Scientist: The target is acyl carrier protein from Bacteroidota: MKEELLYKIAEILEEDEITIEDELNGFDEWDSLTGLSIIALVDSEYNKTLSNEQIKQFVTVGDLVAFILE

The starting antibody Fv, numbered sequentially along each chain, is: VH: EVQLVESGGGLMRPGGSLKLSCAASGFTISSNVMSWVRQTPEKRLEWVAYITGPGGFTYYADTEKGRFTISRDNAKNTLYLQLSSLKIEDTAMYYCVRYDTDKNTFDYWGQGTSVTVSS VL: DIKMTQSPSSMYASLGERVTFTCKASQDIRDFVSWFQQRPGKSPKTLIYRASNLADGVPSRFSGSGSGQDYSLTISSLEYEDMGVYFCLQLRRLPWTFGGGTKLELK

A model of the two together, with the target as the first chain:
Amino acid sequence: MKEELLYKIAEILEEDEITIEDELNGFDEWDSLTGLSIIALVDSEYNKTLSNEQIKQFVTVGDLVAFILE
Amino acid sequence: EVQLVESGGGLMRPGGSLKLSCAASGFTISSNVMSWVRQTPEKRLEWVAYITGPGGFTYYADTEKGRFTISRDNAKNTLYLQLSSLKIEDTAMYYCVRYDTDKNTFDYWGQGTSVTVSS
Amino acid sequence: DIKMTQSPSSMYASLGERVTFTCKASQDIRDFVSWFQQRPGKSPKTLIYRASNLADGVPSRFSGSGSGQDYSLTISSLEYEDMGVYFCLQLRRLPWTFGGGTKLELK
Repeated sequence: MKEELLYKIAEILEEDEITIEDELNGFDEWDSLTGLSIIALVDSEYNKTLSNEQIKQFVTVGDLVAFILE
Repeated sequence: EVQLVESGGGLMRPGGSLKLSCAASGFTISSNVMSWVRQTPEKRLEWVAYITGPGGFTYYADTEKGRFTISRDNAKNTLYLQLSSLKIEDTAMYYCVRYDTDKNTFDYWGQGTSVTVSS
Repeated sequence: DIKMTQSPSSMYASLGERVTFTCKASQDIRDFVSWFQQRPGKSPKTLIYRASNLADGVPSRFSGSGSGQDYSLTISSLEYEDMGVYFCLQLRRLPWTFGGGTKLELK
């Protein structure tokens, strides 16, 4: 679950690997398009609603993953 | 208009505890990243902790070593910092700040509340 | 942790002078740097974010530049109200860390 989610987020961000300590704003590909891709992923595969306003308020990969898996 | 007003500082002995408050107005803290920054008597600025709006996730600078807790009361629109096991080196002005995730900066600073720890 | 080194620790300048502050990071921070001004007896105020963007309400005599590990803040023409301490902050990696500050005083 957690490792699978990290892999999918890394693919969206075009990264080989990511860790929960990584800041989202530290990735070149972190933008509104990849944010929408993550929102779609969360809705379709995790049955959870994540708004565009909410996704902008996470600091680290860990914060985002914790929200998705709760 | 965004305002941040800290309170709850004071004189403490080592080993004591203190809870700092930051009353926010002009925005909703539950939808924003909030943080504490402190300034030592030597005028060095030190980041202390943040709490995210969604999920309320926290991160702390290592210098606290698990002695501080950041929290909030959404109904009161108030941010808190619980200081425990106080040490002389915790003496500082404590600032409440808002982190703007779009700009990647602290965009609003409070006036600060003073904490002095002495034996 | 990323170390931010500001130099010099203090400087003197005359009104109307061009003043430049420097900040060096211990690793590449990719423009995730902010500059703050602290006037005597006041809380810090944000001047520059993301290395070169002027914060709302900040006079145009302030500018920021740099990349990688090396960043600068410039006051094009010093005014009396610019006296105070100037800090940089890296926001690239947790824990977020400040530079030691540079105090600006009138000659």

Colleague: All structures and binding effects here are computed from models, not measured.

Scientist: Is the heavy-chain P54->Y candidate a poorer binder than the start?

Colleague: No, it is predicted to be equivalent, so the start remains the baseline. In CDR-H2, proline rests against target Q54, Q57 and F58. Tyrosine also reaches target F67, and its backbone hydrogen-bonds to Q57, but these additions bring no clear benefit.

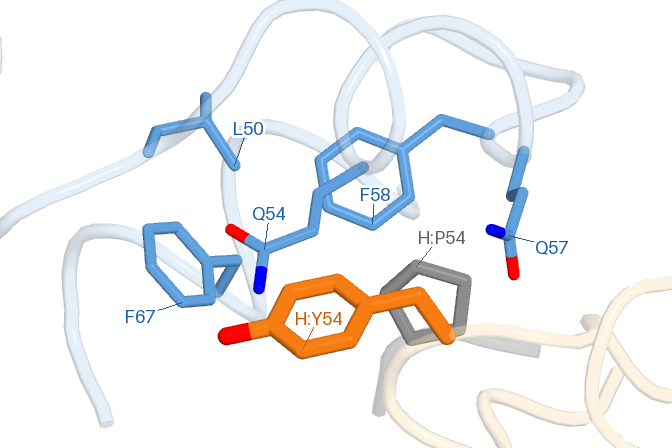
Heavy-chain P54->Y near target Q54, Q57, F58 and F67, with the old side chain gray, the new orange and target residues blue. Only one of the repeated predictions is pictured each time, with dashes for its possible hydrogen bonds; the description keeps to bonds found in a majority of the models.

Scientist: Does heavy-chain G55->A weaken or strengthen the grip?

Colleague: It weakens the modelled grip. Glycine grazes target F67, whereas alanine makes no lasting contact, and neighbouring heavy-chain P54 loses target Q54 and F58. The loop may need glycine's backbone freedom.

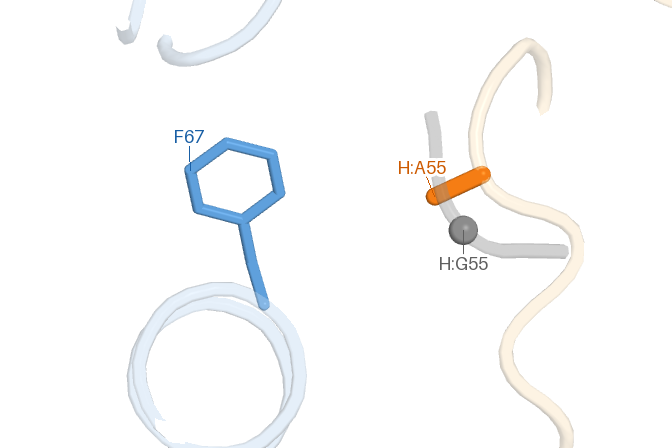
Heavy-chain G55->A beside target F67.

Scientist: Does heavy-chain T101->L lose affinity?

Colleague: Yes, predicted affinity falls. This CDR-H3 threonine lies against target K56 and Q57 and hydrogen-bonds to the K56 backbone. Leucine touches target Q57 and V59 and makes a backbone hydrogen bond to N25, but loses K56. A small polar side chain probably fits better.

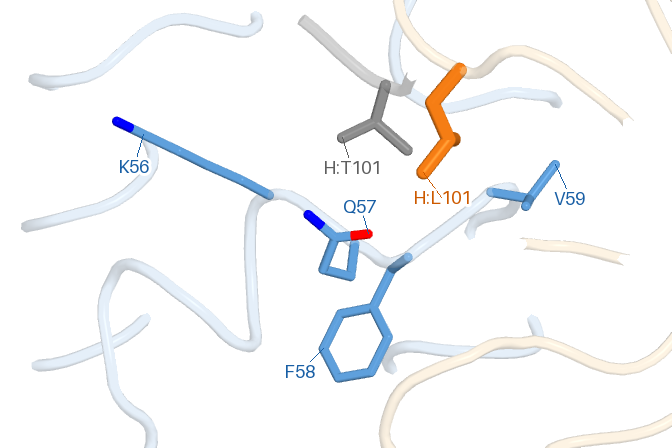
Heavy-chain T101->L near target K56, Q57 and V59.

Scientist: Does light-chain F32->L improve complementarity?

Colleague: Yes, predicted binding improves, and this becomes the baseline. In CDR-L1, phenylalanine meets target N25, while leucine settles against E23 and G26. Nearby, light-chain R30 gains a salt bridge to target E15. The smaller side chain may let this target loop sit more comfortably.

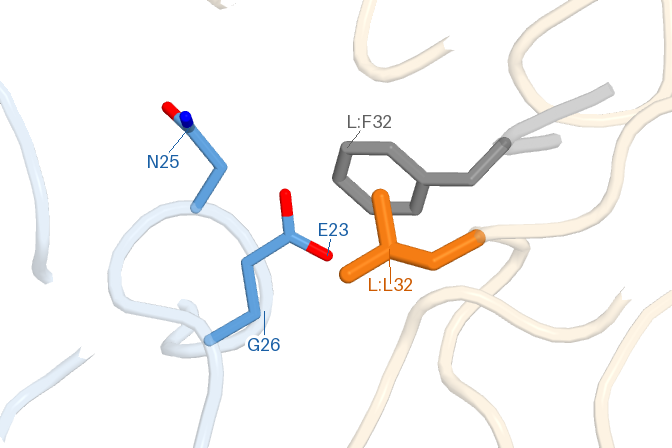
Light-chain F32->L beside target E23, N25 and G26.

Scientist: Does heavy-chain P54->F make a weaker or stronger partner?

Colleague: Stronger, the prediction says, so it is carried forward. Proline now reaches only target Q54 and Q57. Phenylalanine adds the aromatic F58 and F67, plus a backbone hydrogen bond to Q57, which proline has no amide hydrogen to donate. Tyrosine makes the same contacts without a gain. Its hydroxyl may be unwelcome, but the baselines differ too.

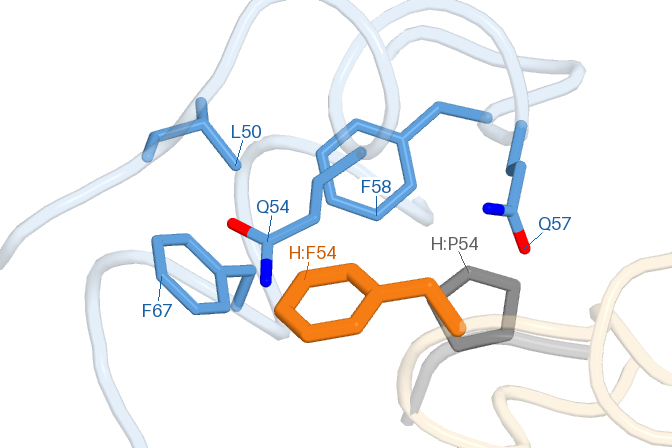
Heavy-chain P54->F near target Q54, Q57, F58 and F67.

Scientist: Is binding gained or reduced with light-chain W96->R?

Colleague: Reduced, in the model. This CDR-L3 tryptophan covers target V59. Arginine trades that for a salt bridge to target E23, and heavy-chain T101 loses its bond to the target K56 backbone. The charge pair apparently cannot replace the hydrophobic packing.

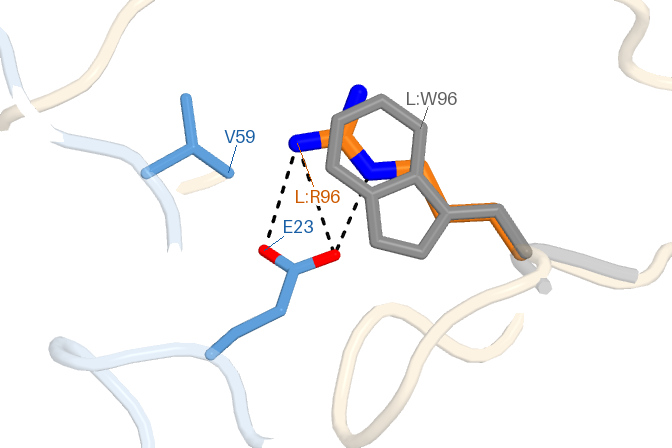
Light-chain W96->R near target E23 and V59.

Scientist: Is light-chain R92->L a poorer binder than the baseline?

Colleague: No, an equivalent one by prediction, and the baseline stands. Leucine gives up the salt bridge to target D22 but keeps the backbone-to-backbone hydrogen bond with E23. At this CDR-L3 position, the main chain may matter more than the charge.

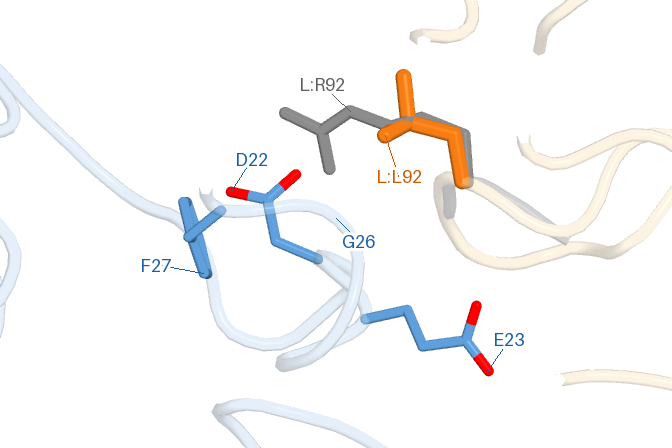
Light-chain R92->L near target D22 and E23.

Scientist: What does light-chain L32->F do to the grip?

Colleague: It is expected to weaken it. Leucine now touches only target G26, while the restored phenylalanine spreads across E23, N25 and G26. Broader contact need not mean better fit, and leucine is favored whichever way this swap runs.

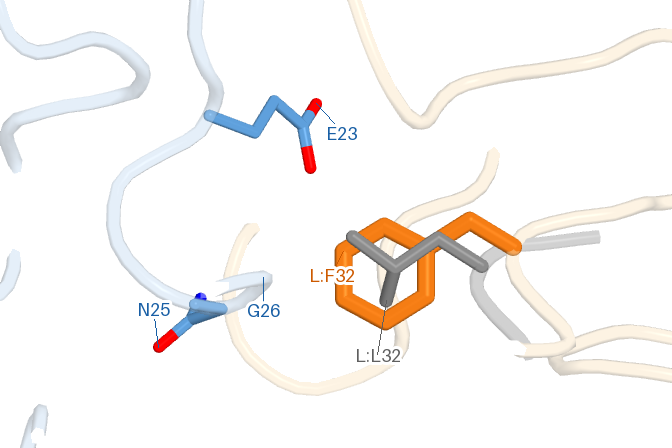
Light-chain L32->F beside target E23, N25 and G26.

Scientist: Does light-chain L91->T lose affinity?

Colleague: No, it gains predicted affinity and becomes the baseline. Either CDR-L3 residue only brushes target E23, so direct contact doesn't explain it. Elsewhere, heavy-chain F54 reaches target L50, heavy-chain Y99 meets target E23, and the heavy-chain D102 backbone bonds to target N25, although light-chain R30 loses its bond to target G26. The smaller residue perhaps lets neighbouring loops settle.

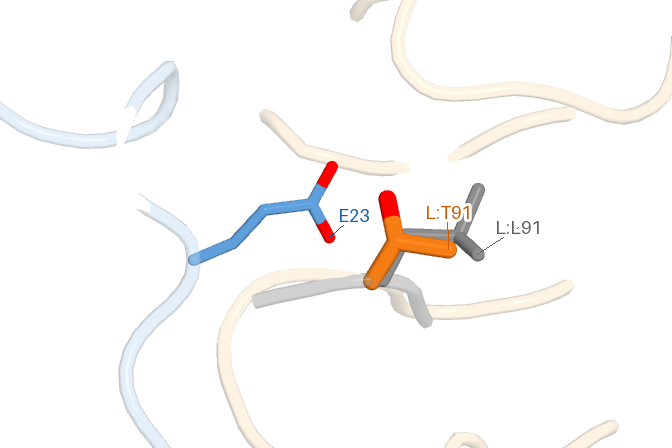
Light-chain L91->T near target E23.

Scientist: Does heavy-chain S31->R improve complementarity?

Colleague: No, computed binding is about the same, so serine stays. It skims target Q57 from CDR-H1, whereas arginine forms a salt bridge with target E53. Meanwhile heavy-chain Y59 loses its hydrogen bond to target E21, which may offset any benefit.

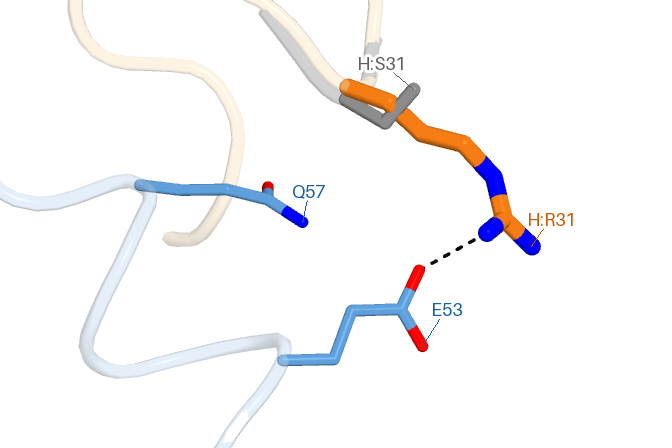
Heavy-chain S31->R near target E53 and Q57.

Scientist: Is the heavy-chain F54->P candidate a weaker or stronger partner?

Colleague: Weaker, by prediction. Proline keeps target Q54 and Q57 but abandons L50, F58 and F67, along with the backbone hydrogen bond. This supports the idea that phenylalanine fills a hydrophobic patch.

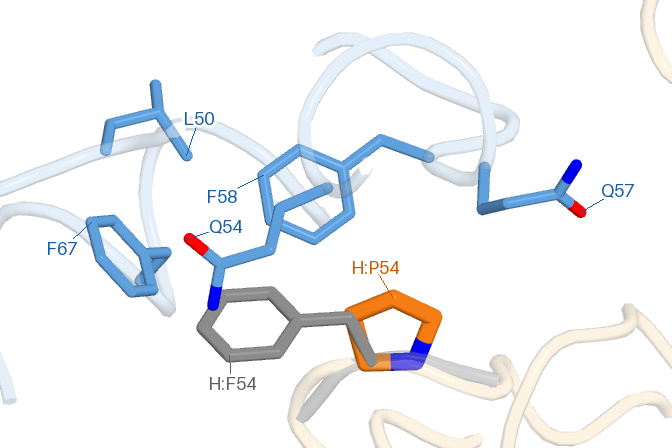
Heavy-chain F54->P near target L50, Q54, Q57, F58 and F67.

Scientist: Is binding gained or reduced with light-chain L94->Y?

Colleague: Greatly reduced, in the model. This CDR-L3 leucine nestles against target E21 and T60. Tyrosine keeps the E21 packing and backbone bond but loses T60, and heavy-chain Y59 no longer hydrogen-bonds to target E21. The ring may be too bulky for the space.

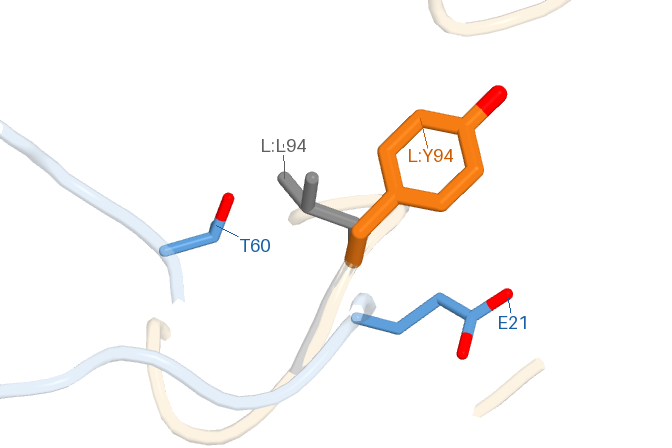
Light-chain L94->Y near target E21 and T60.

Scientist: Is light-chain R93->Y a poorer binder?

Colleague: Yes, it is predicted to be far poorer. Arginine lies along target E21 and forms a salt bridge with D22, while tyrosine finds no stable contact. Heavy-chain contacts with target E21, N25 and D63 also loosen. Unlike its CDR-L3 neighbour at 92, this arginine seems to anchor the acidic loop.

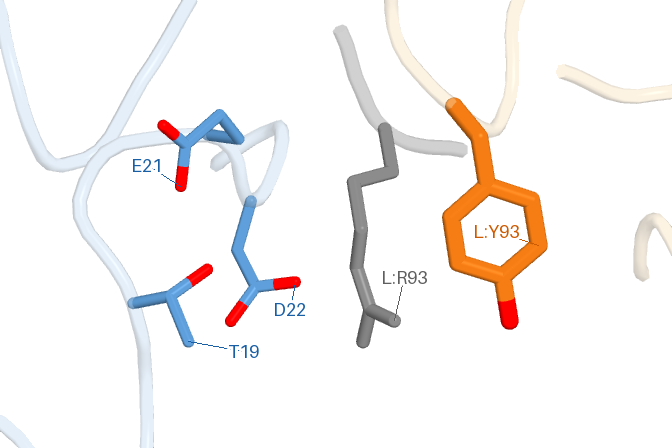
Light-chain R93->Y near target E21 and D22.

Scientist: Does heavy-chain F57->W weaken or strengthen the grip?

Colleague: It weakens the computed grip. This CDR-H2 phenylalanine sits against target F58, D63, A66 and F67. Tryptophan loses D63, and heavy-chain Y59 shifts from target E21 toward G62 and D63. The larger ring probably disturbs a close fit against the helix.

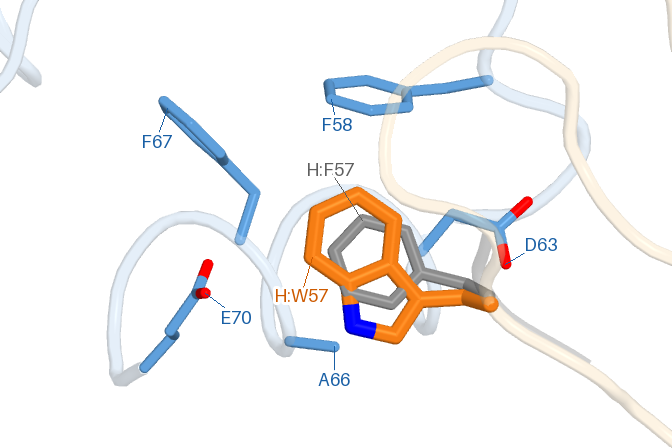
Heavy-chain F57->W near target F58, D63, A66 and F67.

Scientist: Does heavy-chain F54->M lose affinity?

Colleague: Yes, predicted affinity is lost. Methionine keeps most of phenylalanine's contacts, including the backbone bond, but misses target L50, and heavy-chain T52 slips off target D63. A flexible side chain may fill the patch less well than a flat ring.

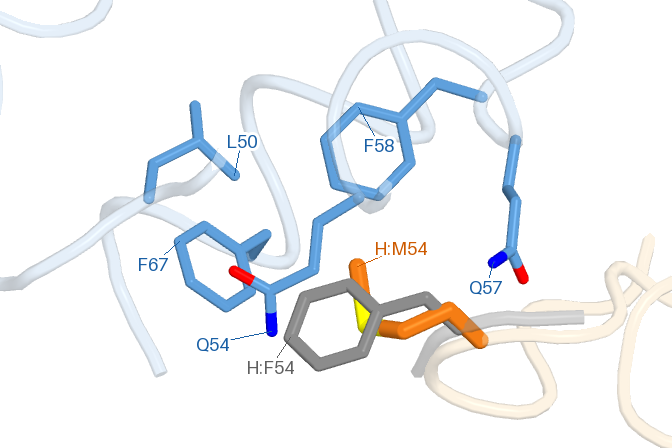
Heavy-chain F54->M near target L50, Q54, Q57, F58 and F67.

Scientist: Which design is best overall?

Colleague: The one combining heavy-chain P54->F with light-chain F32->L/L91->T. It is predicted to bind far better than the start, with a confidently modelled interface: VH: EVQLVESGGGLMRPGGSLKLSCAASGFTISSNVMSWVRQTPEKRLEWVAYITGFGGFTYYADTEKGRFTISRDNAKNTLYLQLSSLKIEDTAMYYCVRYDTDKNTFDYWGQGTSVTVSS VL: DIKMTQSPSSMYASLGERVTFTCKASQDIRDLVSWFQQRPGKSPKTLIYRASNLADGVPSRFSGSGSGQDYSLTISSLEYEDMGVYFCLQTRRLPWTFGGGTKLELK

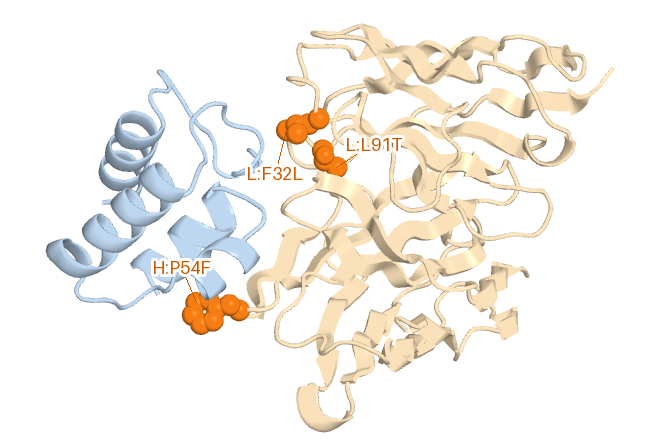
The final complex, with the target pale blue, the binder pale orange and side chains that differ from the start as orange spheres.

Scientist: What does this target want from a binder?

Colleague: The predictions favor hydrophobic cover on one side and polar partners on the other. Phenylalanines at heavy-chain 54 and 57 suit the patch around target F58 and F67, with glycine at heavy-chain 55 between them. Light-chain W96 covers target V59, and the small, polar heavy-chain T101 suits the target K56 backbone.

Along the target loop from E21 to G26, they favor arginine at light-chain 93, leucine at 32 and 94, threonine at 91, and backbone hydrogen bonds from CDR-L3. They disfavor aromatic rings at light-chain 32, 93 and 94, tryptophan at heavy-chain 57, and proline or methionine at heavy-chain 54. Although the target is acidic, a new salt bridge is no guarantee of better predicted binding, especially when it costs hydrophobic packing.